Scientist: What surface does the binder cover on this Rieske domain-containing protein from Porphyromonas sp. COT-239 OH1446?

Colleague: Mostly loops, where exposed leucines and prolines lie beside acidic side chains.

Scientist: The target sequence is: MPVHYELHLADPRFRPLSTPGGVVLITQAETSIDALGLGGLIVVRSPLEADRFFAYDLACPLERSREHRLHLDELEAVCETCHSHFDLLSGHGAPLSGPAESPLGRYRALYDRDRGVVSIRP

The starting binder, a 64-residue miniprotein, is: MNKMEELLEEAKEYAEKDRTFKRLYDFFKEWYEENKDKLSEEELDEIAERMRELFLSVVKSKSQ

The predicted pose of the binder on its target:
Amino acid sequence: MPVHYELHLADPRFRPLSTPGGVVLITQAETSIDALGLGGLIVVRSPLEADRFFAYDLACPLERSREHRLHLDELEAVCETCHSHFDLLSGHGAPLSGPAESPLGRYRALYDRDRGVVSIRP
Amino acid sequence: MNKMEELLEEAKEYAEKDRTFKRLYDFFKEWYEENKDKLSEEELDEIAERMRELFLSVVKSKSQ
Repeated sequence: MPVHYELHLADPRFRPLSTPGGVVLITQAETSIDALGLGGLIVVRSPLEADRFFAYDLACPLERSREHRLHLDELEAVCETCHSHFDLLSGHGAPLSGPAESPLGRYRALYDRDRGVVSIRP
Repeated sequence: MNKMEELLEEAKEYAEKDRTFKRLYDFFKEWYEENKDKLSEEELDEIAERMRELFLSVVKSKSQ
């Protein structure tokens, strides 16, 4: 999936990412070069590794459409259509329960500490 | 007892009462068992502090 986004950590919208295990959702492109995968992006600060982030596709991997965006339920992403639950904390997006057998779509999250930017790439 | 073991002991009590805390406890414990022999005590303590920060954020969110 095409993915291109630059997340500026100083932006108040992304304040949850200042905390281990913090999560934000990105569903609106802001520049003409932004691409947000199939359903949008889930970005998580690693609870284990300093200065590490994970990025996932917000579309359910079983339903695979923009109309089946996952939602957050505490520490998991959940599909309301197929009722699959996915882990967000480990960086793998593994299915925890329900019919989905494939993990979340995953993207590279490249942290530039000097600029305070997380670049999301395929 | 090191900081990771203190955190696990505290989280276990919450995990007995709430499924979100159970998932968090299982995540912390599985990681610790796999990695405790691969890292220095100082490295483990740093990770435990980040895990504790996450644990406390969930406690706060559920107390509202």

How do they meet?

Colleague: On the binder's second helix, Thr20 and Arg23 engage target Glu74 and Glu76, while Phe27 lies against target Pro47, Leu48, Leu89 and Ser90. On its third, Arg50 hydrogen-bonds to the backbone of target Leu48. All structures and binding effects here are computed, and would need checking by experiment.

Scientist: The first step edits binder arginine 19 to asparagine, leucine 24 to lysine and leucine 54 to phenylalanine. What happens?

Colleague: That is predicted to diminish binding sharply, leaving no reliable pose. The binder's leucines touched target Leu75 and Leu89. A charge or a bulky ring may fit poorly against that greasy surface, but the edits can't be separated.

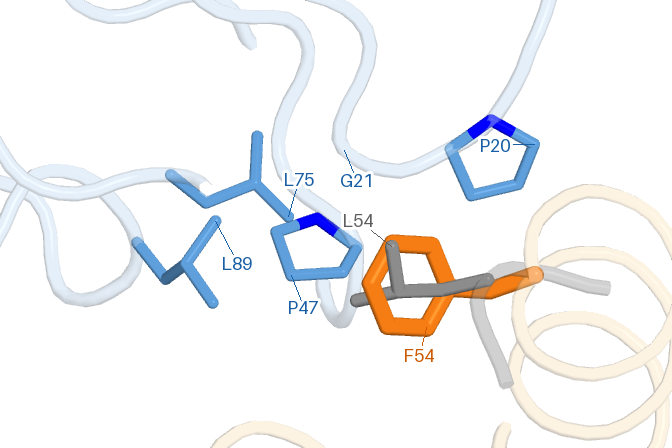
Leucine 54 to phenylalanine near target Pro20, Leu75 and Leu89, with old side chains gray, new ones orange and target residues blue. The close-ups each come from a single predicted structure, whose polar contacts are dashed; the discussion ignores those that don't recur across predictions.

Scientist: What about tryptophan 31 to isoleucine, glutamate 53 to lysine and leucine 54 to valine?

Colleague: The calculation strongly disfavors them and finds no dependable placement. The original side chains covered target Leu48, Pro20 and Leu89, respectively, so smaller residues at 31 and 54 may leave gaps.

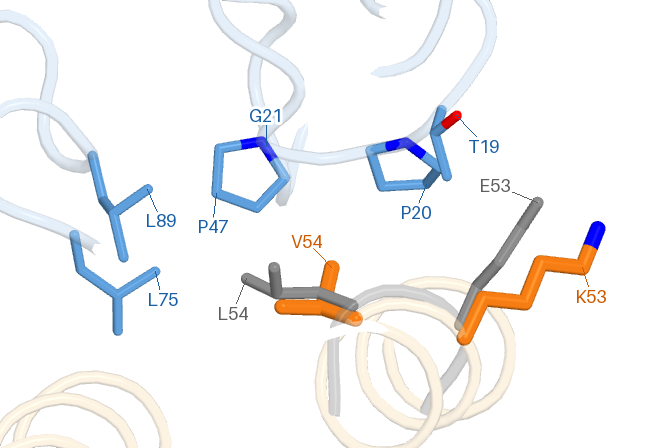
Leucine 54 to valine and glutamate 53 to lysine, overlaid on the earlier pose near target Pro20 and Leu89.

Scientist: And threonine 20 to tyrosine with arginine 23 to histidine?

Colleague: The predicted effect is negative. Binder Tyr20 hydrogen-bonds to target Asp73 instead of Glu74. Binder His23 hydrogen-bonds to target Glu76 and Asp87, but arginine's salt bridge is gone. A mostly neutral histidine may suit these acids less well.

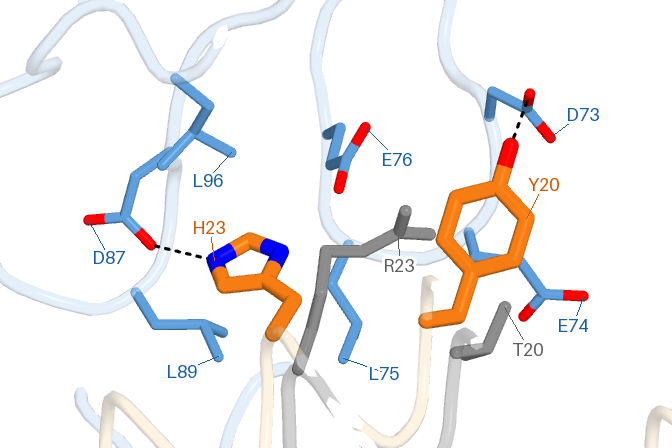
Arginine 23 to histidine and threonine 20 to tyrosine beside target Asp73, Glu74, Glu76 and Asp87.

Scientist: Suppose we take leucine 24 to glutamine, glutamate 53 to lysine and lysine 62 to glutamate.

Colleague: That is far inferior by the score, with no trustworthy pose. Binder Lys62 formed a salt bridge with target Glu74, which glutamate would probably repel. Glutamine also puts a polar group where leucine met target Leu75.

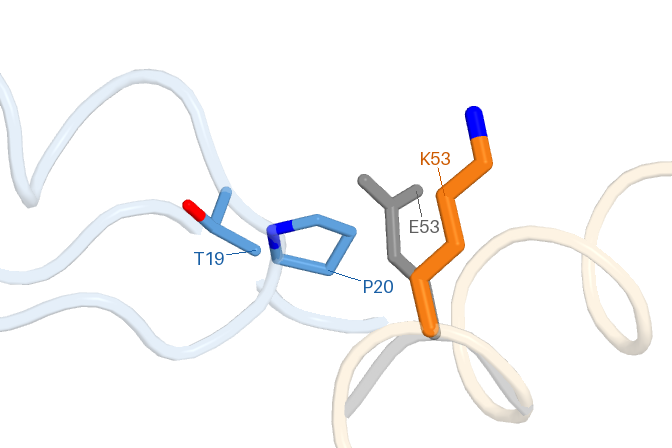
Glutamate 53 to lysine, overlaid on the earlier pose near target Thr19 and Pro20.

Scientist: How about leucine 24 to methionine and leucine 54 to methionine?

Colleague: The pair is predicted to boost binding and becomes the working design. Binder Met24 only grazes target Leu75, but Met54 keeps target Leu89 and adds Pro20, Gly21 and Leu75. Its flexible, nonpolar chain plausibly follows this uneven surface, though neither edit is tested alone.

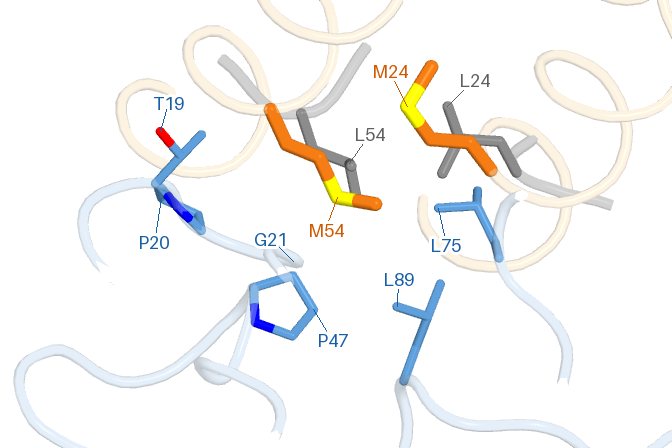
Leucine 54 to methionine and leucine 24 to methionine among target Pro20, Gly21, Leu75 and Leu89.

Scientist: From there, threonine 20 to valine, isoleucine 47 to glutamate and glutamate 53 to lysine?

Colleague: These are computed to be highly unfavorable, and the pose becomes uncertain. Valine lacks the hydroxyl that binder Thr20 offered target Glu74, and glutamate puts charge where binder Ile47 touched target Leu48. Lysine at 53 keeps appearing in variants without a clear pose, but always with other edits.

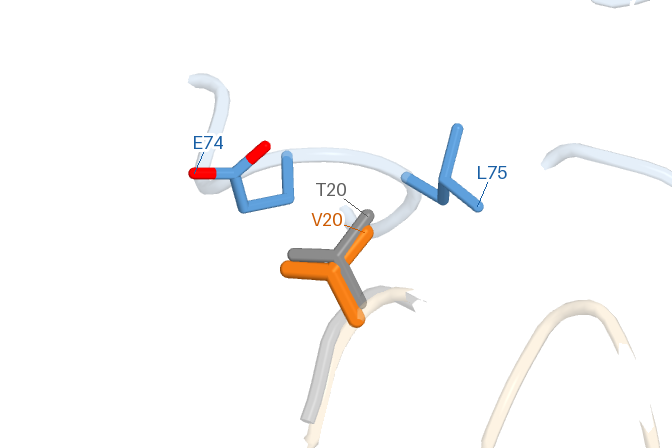
Threonine 20 to valine, overlaid on the earlier pose beside target Glu74 and Leu75.

Scientist: What follows from arginine 23 to leucine and arginine 50 to threonine?

Colleague: A large negative effect is predicted, with no credible complex. In the working design, Arg23 pairs with target Glu76 and Asp87, which leucine cannot do. Threonine is probably too short for binder Arg50's hydrogen bond to the target's Leu48 backbone.

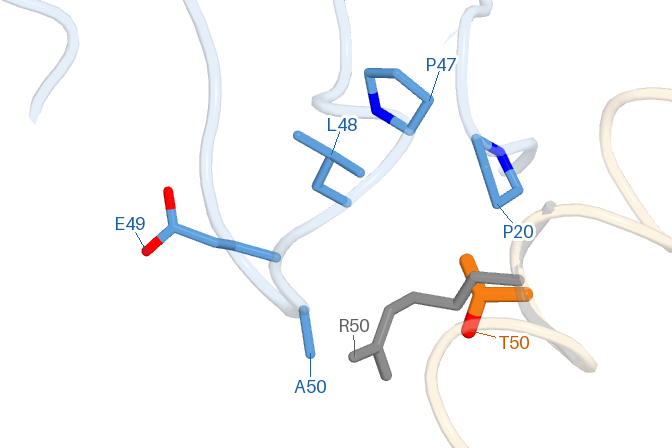
Arginine 50 to threonine, overlaid on the earlier pose near target Pro20, Leu48, Glu49 and Ala50.

Scientist: And arginine 50 to threonine with methionine 54 to alanine?

Colleague: Binding is predicted to diminish greatly. Binder Thr50 still touches target Pro20, Leu48 and Ala50, but loses Glu49 and the backbone hydrogen bond. Binder Ala54 retains only target Pro20. Either loss could matter.

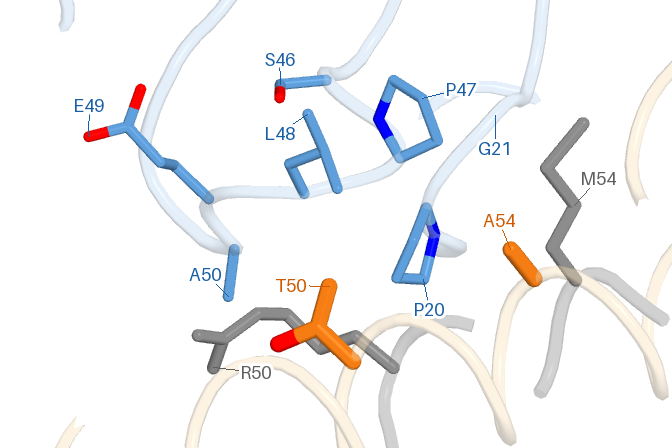
Arginine 50 to threonine and methionine 54 to alanine near target Pro20, Leu48, Glu49 and Ala50.

Scientist: Consider methionine 24 to arginine, phenylalanine 27 to leucine and glutamate 53 to aspartate.

Colleague: The set is heavily disfavored by the calculation, and no pose is convincing. Arginine brings charge near target Leu75, while leucine replaces the ring spanning target Pro47, Leu48, Leu89 and Ser90. Both could weaken the nonpolar fit.

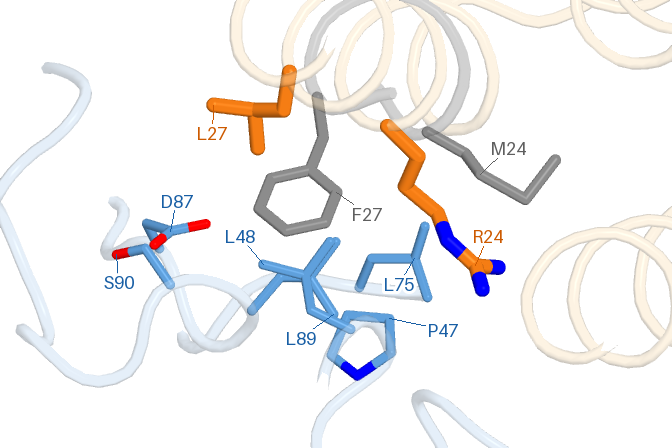
Phenylalanine 27 to leucine and methionine 24 to arginine, overlaid on the earlier pose near target Leu48, Leu75 and Leu89.

Scientist: How does threonine 20 to phenylalanine fare with glutamate 53 to aspartate?

Colleague: It is inferior by the score. Binder Phe20 still rests on target Glu74 and Leu75 but has no hydrogen bond, while binder Asp53 keeps the contact with target Pro20. The missing hydroxyl bond seems the likelier cause.

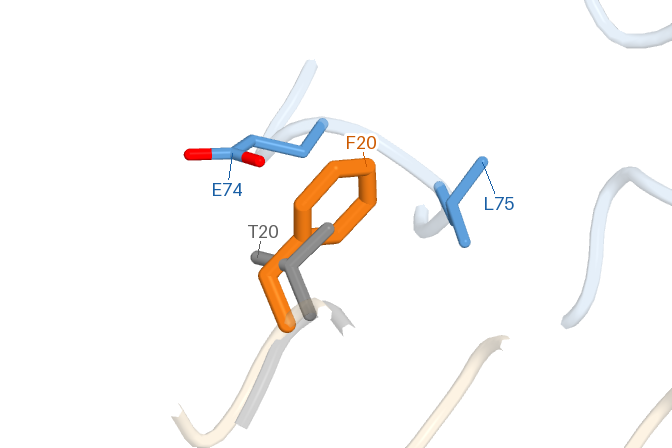
Threonine 20 to phenylalanine beside target Glu74 and Leu75.

Scientist: What of serine 40 to threonine, methionine 51 to alanine and serine 61 to lysine?

Colleague: They are computed to be favorable, giving a new working design. Binder positions 40 and 61 have no lasting target contact before or after. Binder Met51 brushed target Pro47 and Leu48, and Ala51 brushes only Pro47, but binder Phe28 now settles against both. The smaller residue may make room for that ring.

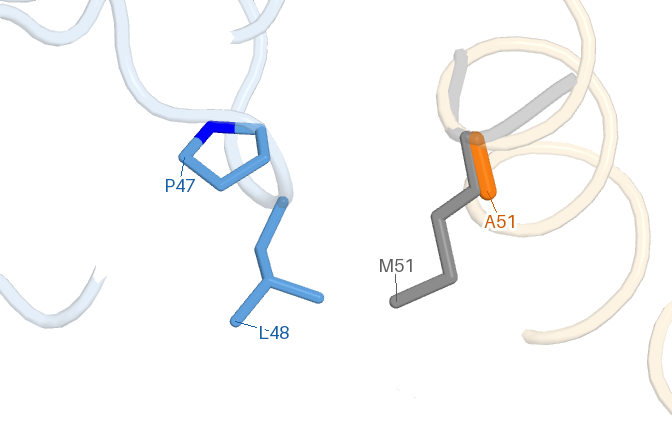
Methionine 51 to alanine near target Pro47 and Leu48.

Scientist: Then methionine 24 to phenylalanine and phenylalanine 28 to methionine?

Colleague: The predicted effect is about neutral, so the working design stays. Binder Phe24 has a lighter hold on target Leu75, and binder Met28 keeps target Leu48 but loses Pro47. Bonds to target Glu74 and Glu76 also drop out, while binder Arg50 gains packing on target Leu48. The contacts don't readily explain the tie.

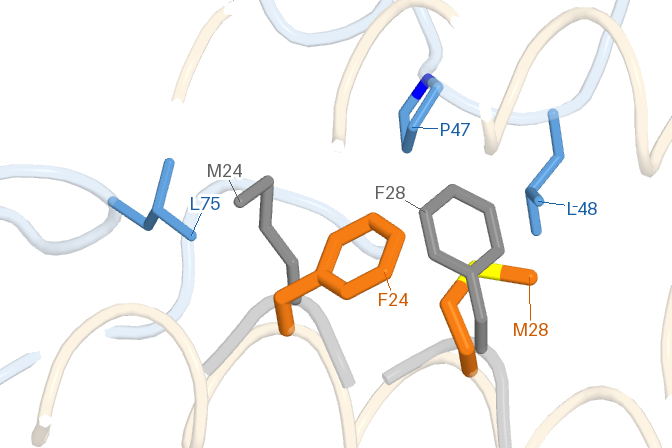
Phenylalanine 28 to methionine and methionine 24 to phenylalanine near target Pro47, Leu48 and Leu75.

Scientist: Take methionine 24 to leucine, isoleucine 47 to threonine and arginine 50 to threonine.

Colleague: Together they are computed to be very unfavorable. Binder Leu24 still meets target Leu75, but Thr47 hardly reaches target Leu48. Binder Thr50 keeps only target Pro20, losing Glu49, Ala50 and the backbone hydrogen bond. Every variant with threonine at 50 falls far behind, which points to Arg50 without isolating it.

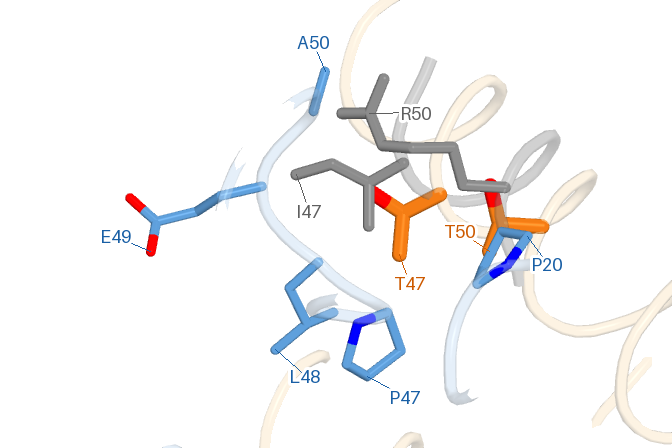
Arginine 50 to threonine and isoleucine 47 to threonine near target Pro20, Leu48, Glu49 and Ala50.

Scientist: And arginine 23 to tyrosine, methionine 54 to asparagine and lysine 62 to asparagine?

Colleague: The calculation disfavors that by a wide margin. Binder Tyr23 hydrogen-bonds to target Asp87 and the backbone of Leu88 and Leu89. Binder Asn54 bonds to the target's Pro20 backbone but leaves Leu75 and Leu89. The salt bridges from binder positions 23 and 62 vanish, and neutral hydrogen bonds may be poor substitutes on this acidic patch.

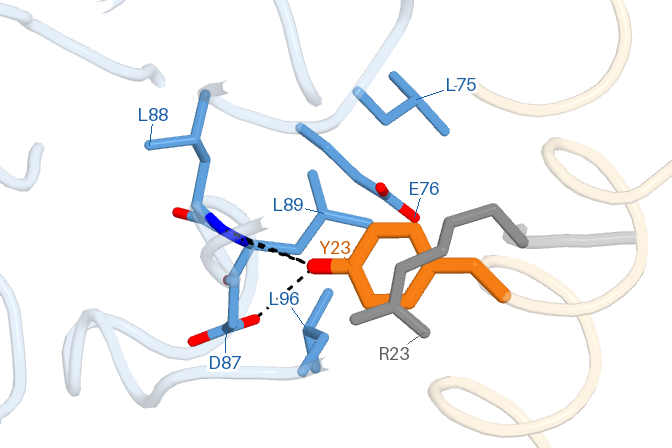
Arginine 23 to tyrosine among target Glu76, Asp87, Leu88 and Leu89.

Scientist: What about arginine 19 to alanine and arginine 23 to lysine?

Colleague: They are predicted to diminish binding. The binder adopts a different pose, its Ala19 lacking the former salt bridge to target Asp73 and its Lys23 touching target Leu48 instead of Glu76 and Asp87. Charge alone may not suffice at 23, since arginine's broad tip bridges acids more readily.

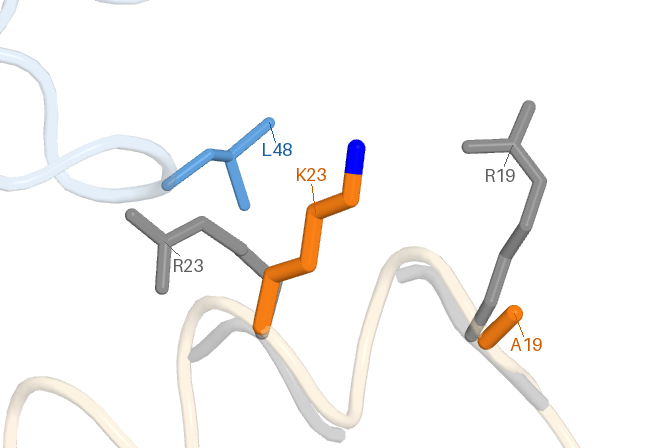
Arginine 23 to lysine and arginine 19 to alanine near target Leu48, with the old binder overlaid on the new pose.

Scientist: How do arginine 19 to lysine, isoleucine 47 to threonine and methionine 54 to alanine compare?

Colleague: This variant is superior by the score and becomes the working design. Binder Lys19 gives up target Asp73, Thr47 keeps target Leu48, and Ala54 touches target Pro20 and Pro47 in place of methionine's wider spread. Binder Ala51 gains a backbone-to-backbone hydrogen bond with target Pro47, so smaller side chains may let the helix sit closer. The edits at 47 and 54 each fared badly alongside threonine at 50, which adds to the case for Arg50.

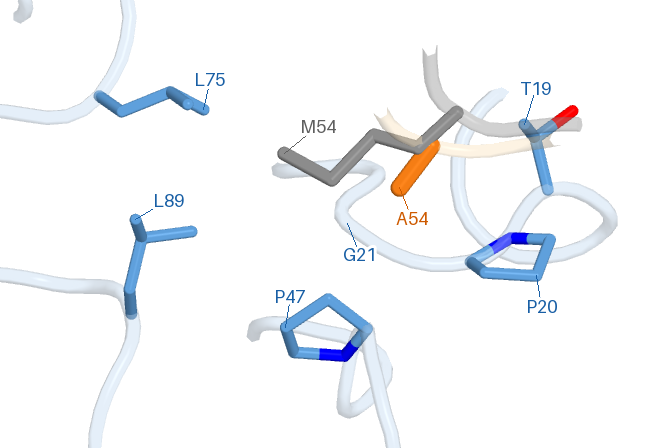
Methionine 54 to alanine near target Pro20, Pro47, Leu75 and Leu89.

Scientist: And lysine 3 to proline with phenylalanine 27 to leucine?

Colleague: The predicted effect is strongly negative. Binder Leu27 keeps target Pro47, Leu48 and Leu89 but loses Ser90, and binder Met24 shifts off target Leu75. Binder position 3 stays clear of the target, yet proline could disturb the first helix, so the lost ring may not be the whole explanation.

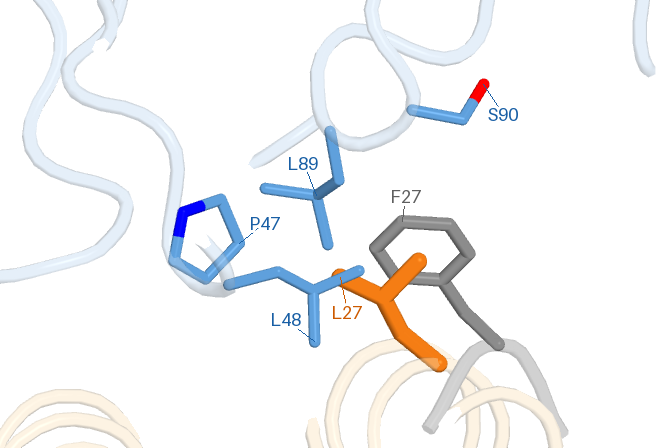
Phenylalanine 27 to leucine against target Pro47, Leu48, Leu89 and Ser90.

Scientist: Which design comes out best overall?

Colleague: The working design, with Lys19, Met24, Thr40, Thr47, Ala51, Ala54 and Lys61. It is far superior to the start by the score, and its interface is confidently predicted.

Its sequence is: MNKMEELLEEAKEYAEKDKTFKRMYDFFKEWYEENKDKLTEEELDETAERAREAFLSVVKKKSQ

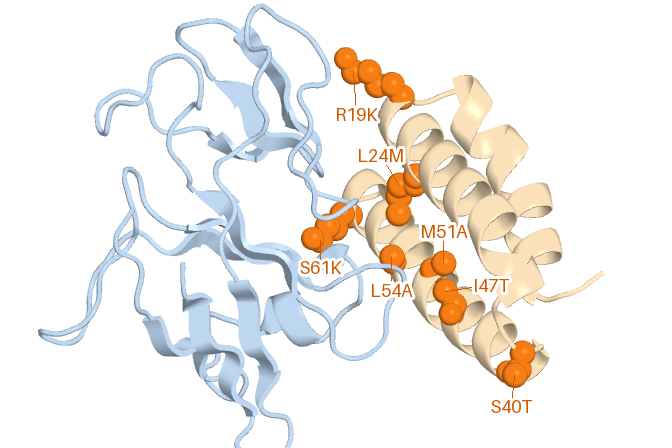
The final complex, with the target pale blue, the binder pale orange and side chains that differ from the start as orange spheres.

Scientist: So what does this target want from a binder?

Colleague: At the acidic patch, the predictions favor binder Thr20 and Lys62 for target Glu74, and Arg23 for target Glu76 and Asp87. Over the leucines and prolines, they favor binder Phe27 and Trp31, with nonpolar residues at 24 and 28. On the third helix, they favor Arg50 reaching the target's Leu48 backbone, and accommodate alanines at 51 and 54.

They argue against replacing Arg23 or Arg50, shrinking Phe27, putting a ring at 20, placing polar or charged groups at 24, or reversing the charge at 53 or 62. Since the edits come in groups, each preference remains an inference.